# Antibody Fv changes against a DUF2288 domain-containing protein

Target sequence: MSSPQSPEEIKAKLNLETSRIHWHELQTYYARGQVVRVAPELDLLNVAAQLAADNKAQFEHWMSGGQVGEVAPDLARAWYDRNAELWAVVIAPWVLVQDRSGERLH

Starting Fv: VH: QVQLVQSGAEVKKPGASVKVSCKASGYTFTSPYISWVRQAPGQGLEWMGWINPYSGETNYAQKLQGRVTMTTDTSTSTAYMELRSLRSDDTAVYYCARGRSFFPSLLGLWGRGTLVTVSS VL: DIQMTQSPSSVSASVGDRVTITCRASQGIYLFLAWYQQKPGKAPKLLIYAADSLESGVPSRFSGSGSGTDFTLTISSLQPEDFATYYCQQLFDYPLTFGGGTKVEIK

The two are predicted to dock like this:
């Protein structure tokens, strides 16, 4: 086992694996319960790093606050209708997704 | 591990209300929705609705809209289902259930059920 | 409302038989279908989710197939403990309706 990586090293590695994907590509993963929504105000890579680190306390906080959780059926339908483009990071078996449509200008 | 513990059986008269409780113990990395499903004697399963215990958001079956209220008490981790203006055809076992994944409303874990009998 | 039609309503079969239960949705529901087993006096138990995915702890003789509108639950070799009523449920749109159930009786 290699030495533990710092949070910044883990986050940098995950950034190389982050991709944009369209909702229609995720429907099977969604049906199987593997898609986790991350609110647009959170740093997707930080959330992924904390999941990889098994930070249960942080996830209890984010989930009870509504910032991390399921894709609700109404949202999934909206994403389906426009075939939403989402940022995604895989921490197996989970696919973390984030809608940044309001922030895509840079 | 999440366990769902329901309140005990109740006998009610037509026109009364009933409030069934469902205590969820433990945290898990899954969708938190508590769903309610009922089953009349000798009959099939009927979806009633769900509540998100963190936000309080609800979704009710249209046939029950106006008669059902789902609530939570976050301090006790307990969800409640109240059904008003009871009729004899509301006699059923009432189940609470929740998922074991991030697919909303998938019913992977069930309470034991609460029999509600409505009779004059 | 999406109607879920199960057939047959009941079936009598012998131990070792292959039993097939079907469920048809009144509109396309993609893969958003679950199967449940319910024994008398007990809460339902999830068997299959996402049409074909086996829930943990469920025996491999159970399988699910289908997508869109037509779905099948198969028990490849019926066992005495499989005497139960089976329900499908669509999870595509509210209300999240169940099929009417299929009672499996051992001859």
């Amino acid at each position: 086992m290699s030495s533990p990586q710092s949070p910044e090293e883990i986050k940098a590695k995950l950034n190389l694996e982050t991709s944009r994907i369209h909702w229609h590509e995720l429907q099977t993963y969604y049906a199987r319960g593997q898609v986790v929504r991350v609110a647009p105000e959170l740093d997707l890579l930080n959330v992924a790093a904390q999941l990889a680190a098994d930070n249960k306390a942080q996830f209890e906080h984010w989930m009870s606050g509504g910032q991390v959780g399921e894709v609700a059926p109404d949202l999934a339908r909206a994403w389906y209708d426009r075939n939403a483009e989402l940022w995604a990071v895989v921490i197996a078996p989970w696919v973390l997704v984030q809608d940044r449509s309001g922030e895509r200008l840079h | 591990q999440v366990q769902l513990v329901q309140s005990g059986a109740e006998v009610k008269k037509p026109g009364a209300s009933v409030k069934v409780s469902c205590k969820a113990s433990g945290y898990t990395f899954t969708s938190p929705y508590i769903s309610w499903v009922r089953q009349a004697p000798g009959q099939g399963l009927e979806w009633m609705g769900w509540i998100n215990p963190y936000s309080g958001e609800t979704n009710y079956a249209q046939k029950l809209q106006g008669r059902v209220t789902m609530t939570t008490d976050t301090s006790t981790s307990t969800a409640y289902m109240e059904l008003r203006s009871l009729r004899s055809d509301d006699t059923a076992v009432y189940y609470c259930a929740r998922g074991r994944s991030f697919f909303p409303s998938l019913l992977g874990l069930w309470g034991r059920g609460t029999l509600v009998t409505v009779s004059s | 409302d999406i109607q879920m039609t199960q057939s047959p309503s009941s079936v009598s079969a012998s131990v070792g038989d292959r039993v097939t239960i079907t469920c048809r949705a009144s509109q396309g529901i993609y893969l958003f279908l679950a199967w449940y087993q319910q024994k008398p006096g007990k809460a339902p138990k999830l068997l299959i989710y996402a049409a074909d995915s086996l829930e943990s702890g469920v025996p491999s003789r159970f399988s699910g197939s289908g997508s869109g509108t037509d779905f099948t639950l198969t028990i490849s070799s019926l066992q005495p403990e499989d005497f139960a009523t089976y329900y499908c449920q669509q999870l595509f749109d509210y209300p999240l309706t169940f099929g009417g159930g299929t009672k499996v009786e051992i001859k």

The target site combined helical residues (including Tyr30, Ala31, Arg32, Leu51, Phe59, Met63 and Arg77), strand residues such as Val36 and Trp94, and loop residues Gly33, Gly69 and Glu70. Numbering is sequential along each chain.

Structures and outcomes alike came from prediction rather than measurement. Each mutant was built on and compared with the reference, the best design up to that point.

## Heavy Phe29Arg, Ser31Ala; light Ala50Phe

This mutant was predicted to reduce affinity sharply. It could not be placed reliably. Heavy Phe29 (CDR-H1) had rested against target Val36, Leu51, Phe59, Met63 and Trp94, a hydrophobic patch probably unsuited to arginine. Heavy Ser31 had touched target Glu70, and light Ala50 had met target Ala31 and Arg32, where a ring might not fit.

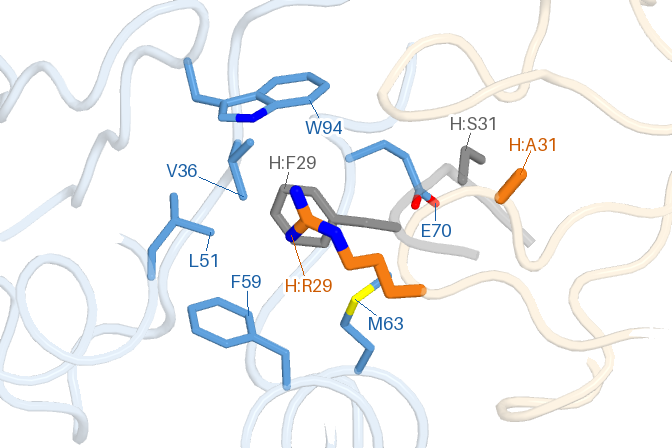
Heavy Phe29Arg and Ser31Ala overlaid on the reference pose near target Phe59, Glu70 and Trp94, with old side chains gray, new ones orange and target residues blue. These views use one predicted model apiece and draw its polar contacts as dashes; the description keeps to bonds found in a majority of the models.

## Heavy Phe102Tyr, Pro104Ala

Once these changes were made, the modelled interaction was severely undermined. No dependable pose emerged. In CDR-H3, Phe102 had formed a backbone hydrogen bond with target Gly33 and contacted target Val36, Met63, Gly69, Glu70 and Trp94, so an added hydroxyl may have been hard to accommodate. Heavy Pro104 had touched target Tyr30, Glu70 and Pro73.

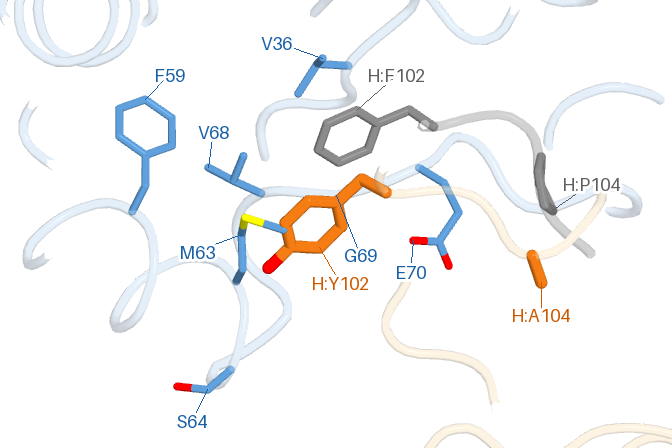
Heavy Phe102Tyr and Pro104Ala overlaid on the reference pose, with target Val36, Met63 and Glu70.

## Heavy Pro104Asp; light Asp52Asn, Tyr94Arg

Predicted affinity was far lower than the reference's. The pose was uncertain, but heavy Asp104 would have brought negative charge near target Glu70. Light Asn52 could not keep the salt bridge to target Arg32, and light Arg94 replaced a ring that had leaned on target Pro73.

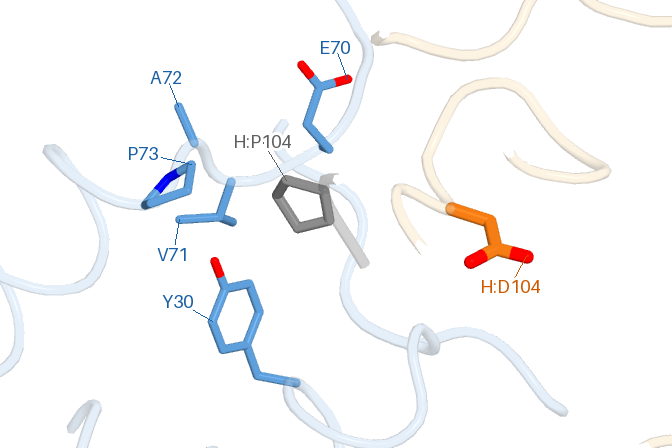
Heavy Pro104Asp overlaid on the reference pose, with target Tyr30, Glu70 and Pro73.

## Heavy Tyr54Gln; light Tyr49Ser, Ala50Glu

The computed binding outcome was a large loss. The mutant's placement was unresolved. Heavy Tyr54 had covered target Met63 and Ser64, while light Tyr49 and Ala50 had flanked target Arg32. Any attraction between light Glu50 and that arginine apparently could not offset removing the rings.

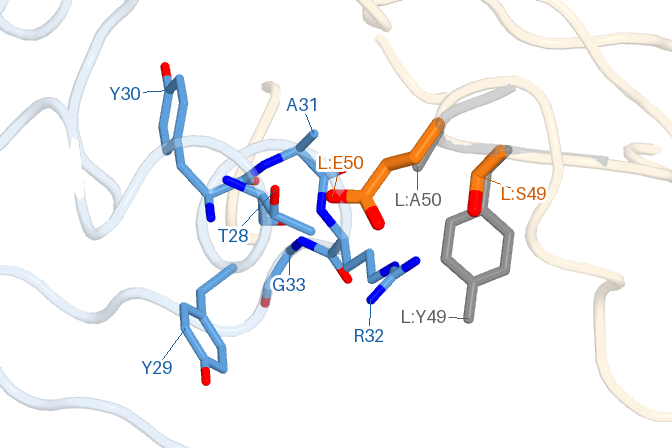
Light Ala50Glu and Tyr49Ser overlaid on the reference pose, with target Ala31 and Arg32.

## Heavy Phe103Leu; light Leu31Ile

This pair was predicted to enhance affinity and became the reference. Heavy Leu103 kept phenylalanine's contacts with target Tyr30 and Ala31, suggesting that an aliphatic side chain sufficed. In CDR-L1, Ile31 settled against target Thr28 and Ala31, which leucine had only grazed, perhaps because its branched shape fitted better. Heavy Trp50 also reached target Pro73.

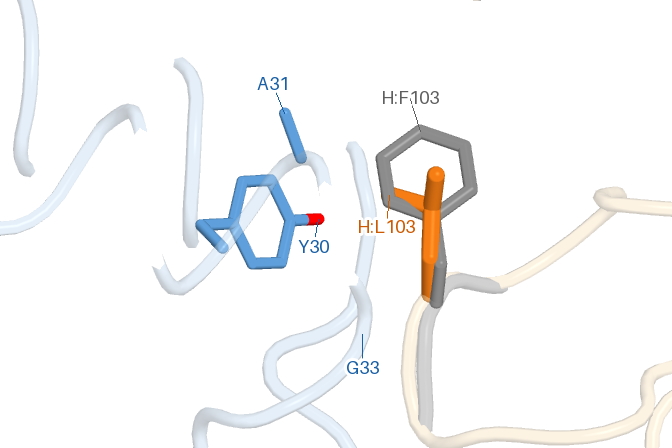
Heavy Phe103Leu with target Tyr30, Ala31 and Gly33.

## Heavy Ser101Gly; light Tyr30Thr

With these changes, the modelled interaction was strengthened, and both were carried forward. Yet heavy Gly101 only brushed target Gly33, which serine had contacted, and light Thr30 lost tyrosine's packing on target Gln27 and hydrogen bond to target Thr28. Glycine may have let CDR-H3 adjust, since heavy Arg100 gained a hydrogen bond to the backbone of target Arg32.

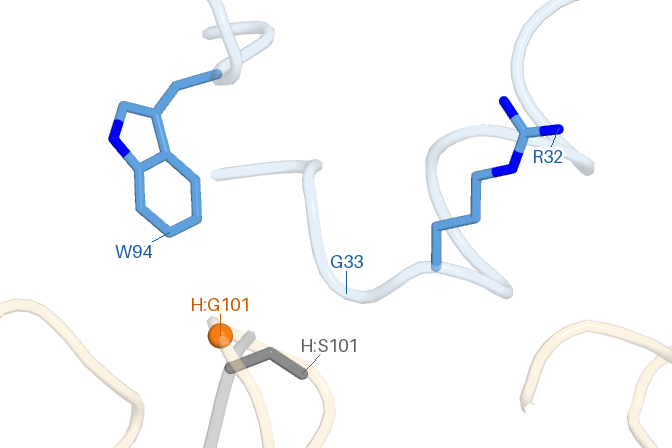
Heavy Ser101Gly with target Arg32, Gly33 and Trp94.

## Heavy Pro104Ala; light Ser53Ala

Predicted affinity was similar to that of the reference, which was retained. Unlike proline, heavy Ala104 has a backbone NH, and its backbone hydrogen-bonded to target Glu70. Light Ala53 lost serine's hydrogen bond to target Arg32, so the effects may have cancelled.

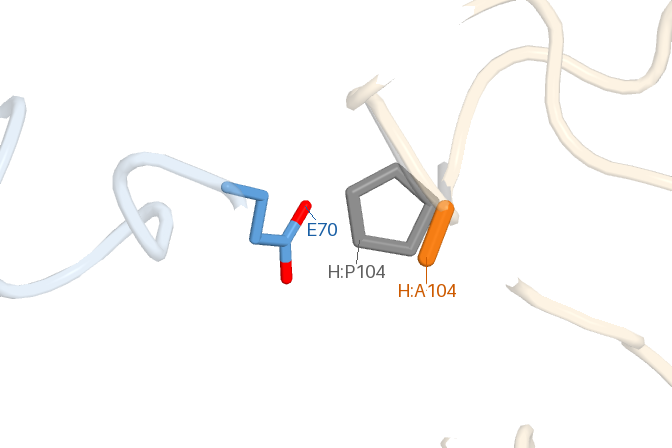
Heavy Pro104Ala with target Glu70.

## Heavy Ser31Asp; light Asp93Asn

Against the reference, the computed binding outcome was a loss. Heavy Ser31 had hydrogen-bonded to target Glu70; aspartate made no lasting contact, plausibly through charge repulsion. In CDR-L3, Asn93 reduced a salt bridge with target Arg77 to a hydrogen bond. Heavy Phe29 also slipped away from target Val36, Met63 and Trp94.

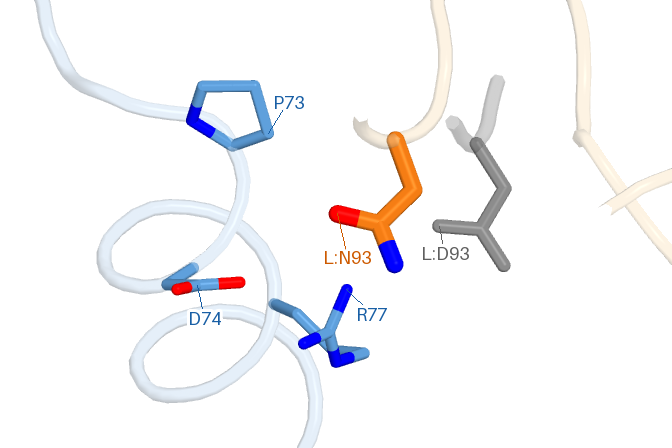
Light Asp93Asn with target Pro73, Asp74 and Arg77.

## Heavy Phe102Glu; light Phe32Leu

This mutant was predicted to be strongly affinity-reducing. Heavy Glu102 touched target Gly33, Val35 and Trp94 but lost the backbone hydrogen bond and the contacts with target Val36, Met63, Gly69 and Glu70. Light Leu32 still met target Tyr30 and Ala31, making the charge in a largely hydrophobic pocket the likelier cause.

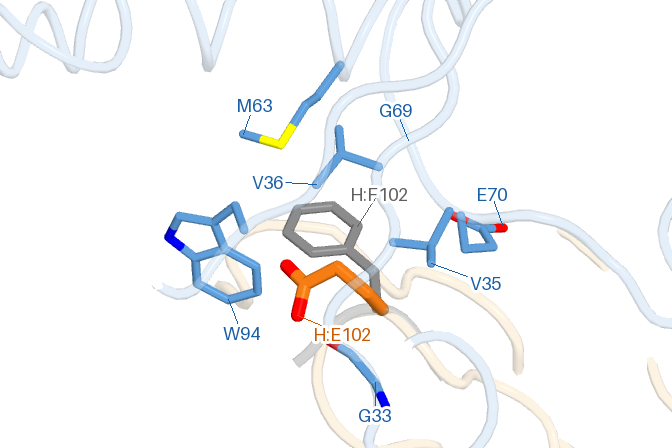
Heavy Phe102Glu with target Gly33, Val36, Met63 and Trp94.

## Heavy Pro53Leu, Pro104Ala; light Leu96Phe

Once these changes were made, the modelled interaction was strengthened, giving a new reference. Heavy Ala104 again formed its backbone hydrogen bond to target Glu70, although heavy Tyr33 lost its hold on that residue. Light Phe96 reached target Pro73, which leucine had not, and aromatic rings often stack well on proline. Heavy position 53 (CDR-H2) had no stable target contact before or after. No single change could be credited.

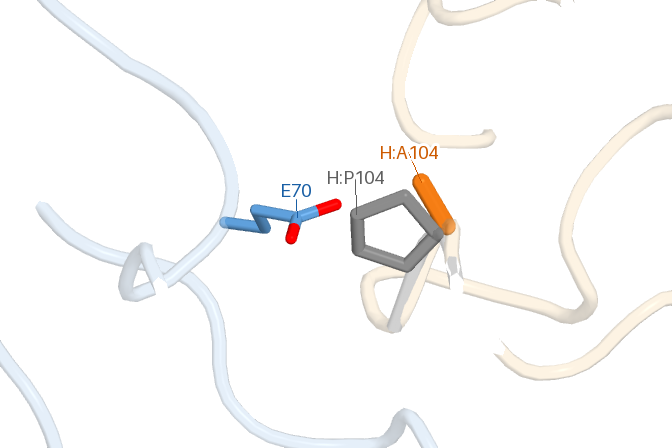
Heavy Pro104Ala beside target Glu70.

## Heavy Phe29Met, Leu106Phe; light Tyr49Ser

Predicted affinity fell far below the reference's. Heavy Met29 kept target Leu51 and Phe59 but lost Trp94, and the short light Ser49, a framework residue, no longer reached target Arg32. Heavy Phe106 sat more closely on target Ala31, apparently too little compensation. The hydrogen bonds from heavy Ser31 and Arg100 also disappeared.

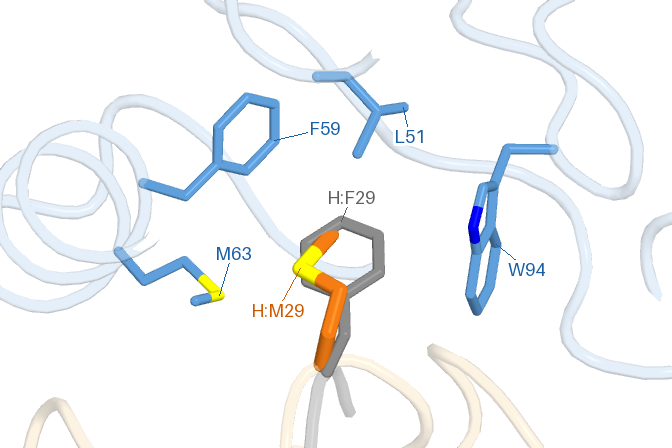
Heavy Phe29Met with target Leu51, Phe59, Met63 and Trp94.

## Heavy Gly101Thr, Phe102Tyr; light Phe92Trp

The computed binding outcome was a heavy loss. Heavy Tyr102 kept the backbone bond to target Gly33 but lost target Met63, and heavy Ser31 let go of target Glu70. Heavy Thr101 gained contact with target Gly33, and light Trp92 with target Arg77 and Tyr80, including a backbone hydrogen bond to the arginine. The added bulk in CDR-H3 may have outweighed these gains.

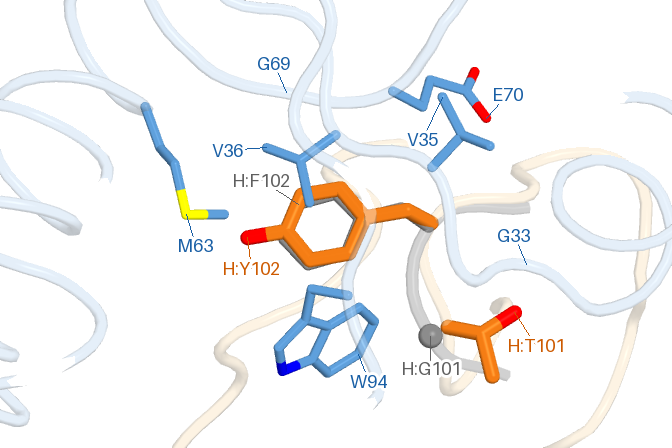
Heavy Phe102Tyr and Gly101Thr with target Gly33, Met63 and Trp94.

## Heavy Leu103Gly; light Tyr49Pro, Phe92Tyr

This mutant was predicted to cut affinity substantially. Heavy Gly103 had no side chain to cover target Tyr30 and Ala31, and light Pro49 lost target Arg32. Light Tyr92 gained packing and a backbone hydrogen bond with target Arg77, which seemingly could not replace the lost surface.

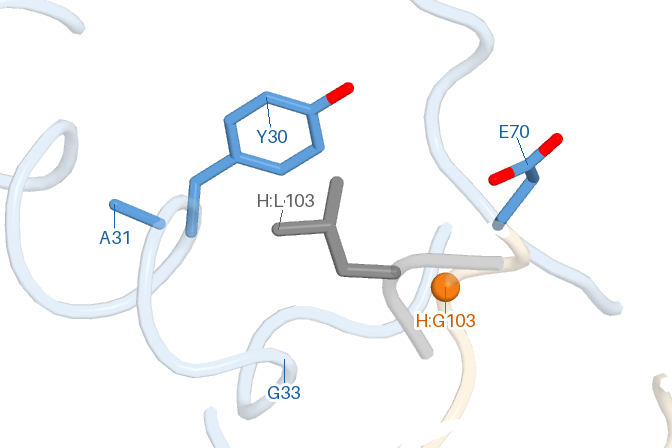
Heavy Leu103Gly with target Tyr30, Ala31, Gly33 and Glu70.

## Heavy Arg100Tyr, Phe102Asp

With these changes, the modelled interaction was badly undermined. Heavy Tyr100 lost the hydrogen bond to target Arg32's backbone. Heavy Asp102 kept its backbone bond to target Gly33 but packed only against target Glu70, a like charge. This suggested that the backbone bond could not substitute for the ring.

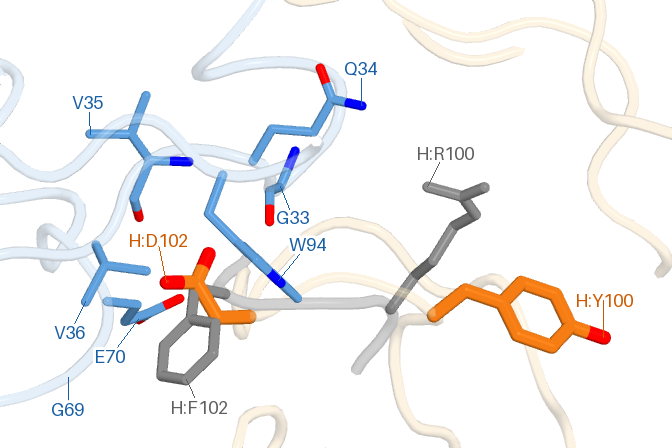
Heavy Phe102Asp and Arg100Tyr with target Gly33, Val36, Glu70 and Trp94.

## Heavy Tyr33Ile; light Phe32Gly

Predicted affinity was about the same, and the reference stood. Heavy position 33 only skimmed target Glu70 with either side chain. Light Gly32 gave up the ring's contacts with target Tyr30 and Ala31. The contacts did not explain this tolerance, though heavy Leu103 and light Ile31 may have covered that surface adequately.

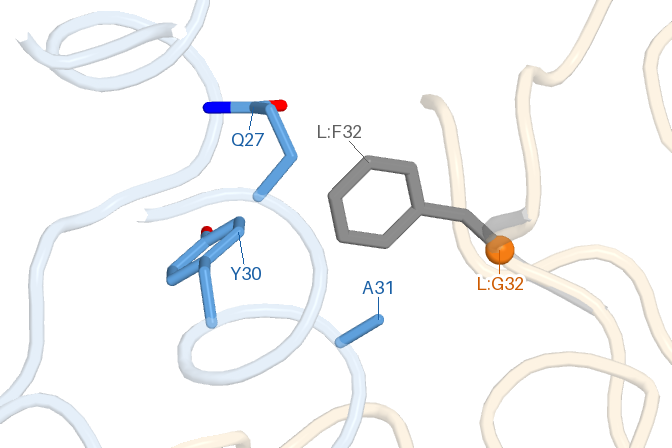
Light Phe32Gly with target Gln27, Tyr30 and Ala31.

## The resulting design

The best design carried heavy Pro53Leu, Ser101Gly, Phe103Leu and Pro104Ala with light Tyr30Thr, Leu31Ile and Leu96Phe. Its interface was confidently modelled, and it was predicted to bind far better than the starting Fv.

Final Fv: VH: QVQLVQSGAEVKKPGASVKVSCKASGYTFTSPYISWVRQAPGQGLEWMGWINLYSGETNYAQKLQGRVTMTTDTSTSTAYMELRSLRSDDTAVYYCARGRGFLASLLGLWGRGTLVTVSS VL: DIQMTQSPSSVSASVGDRVTITCRASQGITIFLAWYQQKPGKAPKLLIYAADSLESGVPSRFSGSGSGTDFTLTISSLQPEDFATYYCQQLFDYPFTFGGGTKVEIK

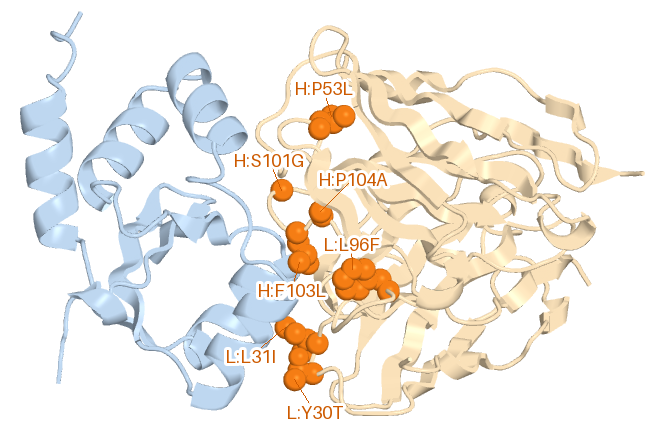
The final complex, with the target pale blue, the binder pale orange and side chains differing from the start as orange spheres.

## What the target wants

Because changes always came in groups, these preferences are inferences. The predictions favored phenylalanine at heavy 29 and 102, against the hydrophobic surfaces around target Phe59 and Trp94, and tyrosine at light 49 beside target Arg32. Aliphatic side chains at heavy 103 and light 31 suited target Ala31, as rings at light 94 and 96 suited target Pro73.

On the polar side, they favored heavy Ser31 and the heavy Ala104 backbone bonding to target Glu70, and heavy Arg100 bonding to target Arg32's backbone, with a flexible glycine at heavy 101. Heavy Tyr33 and light Phe32 appeared dispensable in the final design.

The predictions argued against acidic residues near target Glu70, any tested replacement of heavy Phe29 or Phe102, shrinking light Tyr49, and removing the side chain at heavy 103. Extra contact with target Arg77 did not rescue mutants that disturbed these positions.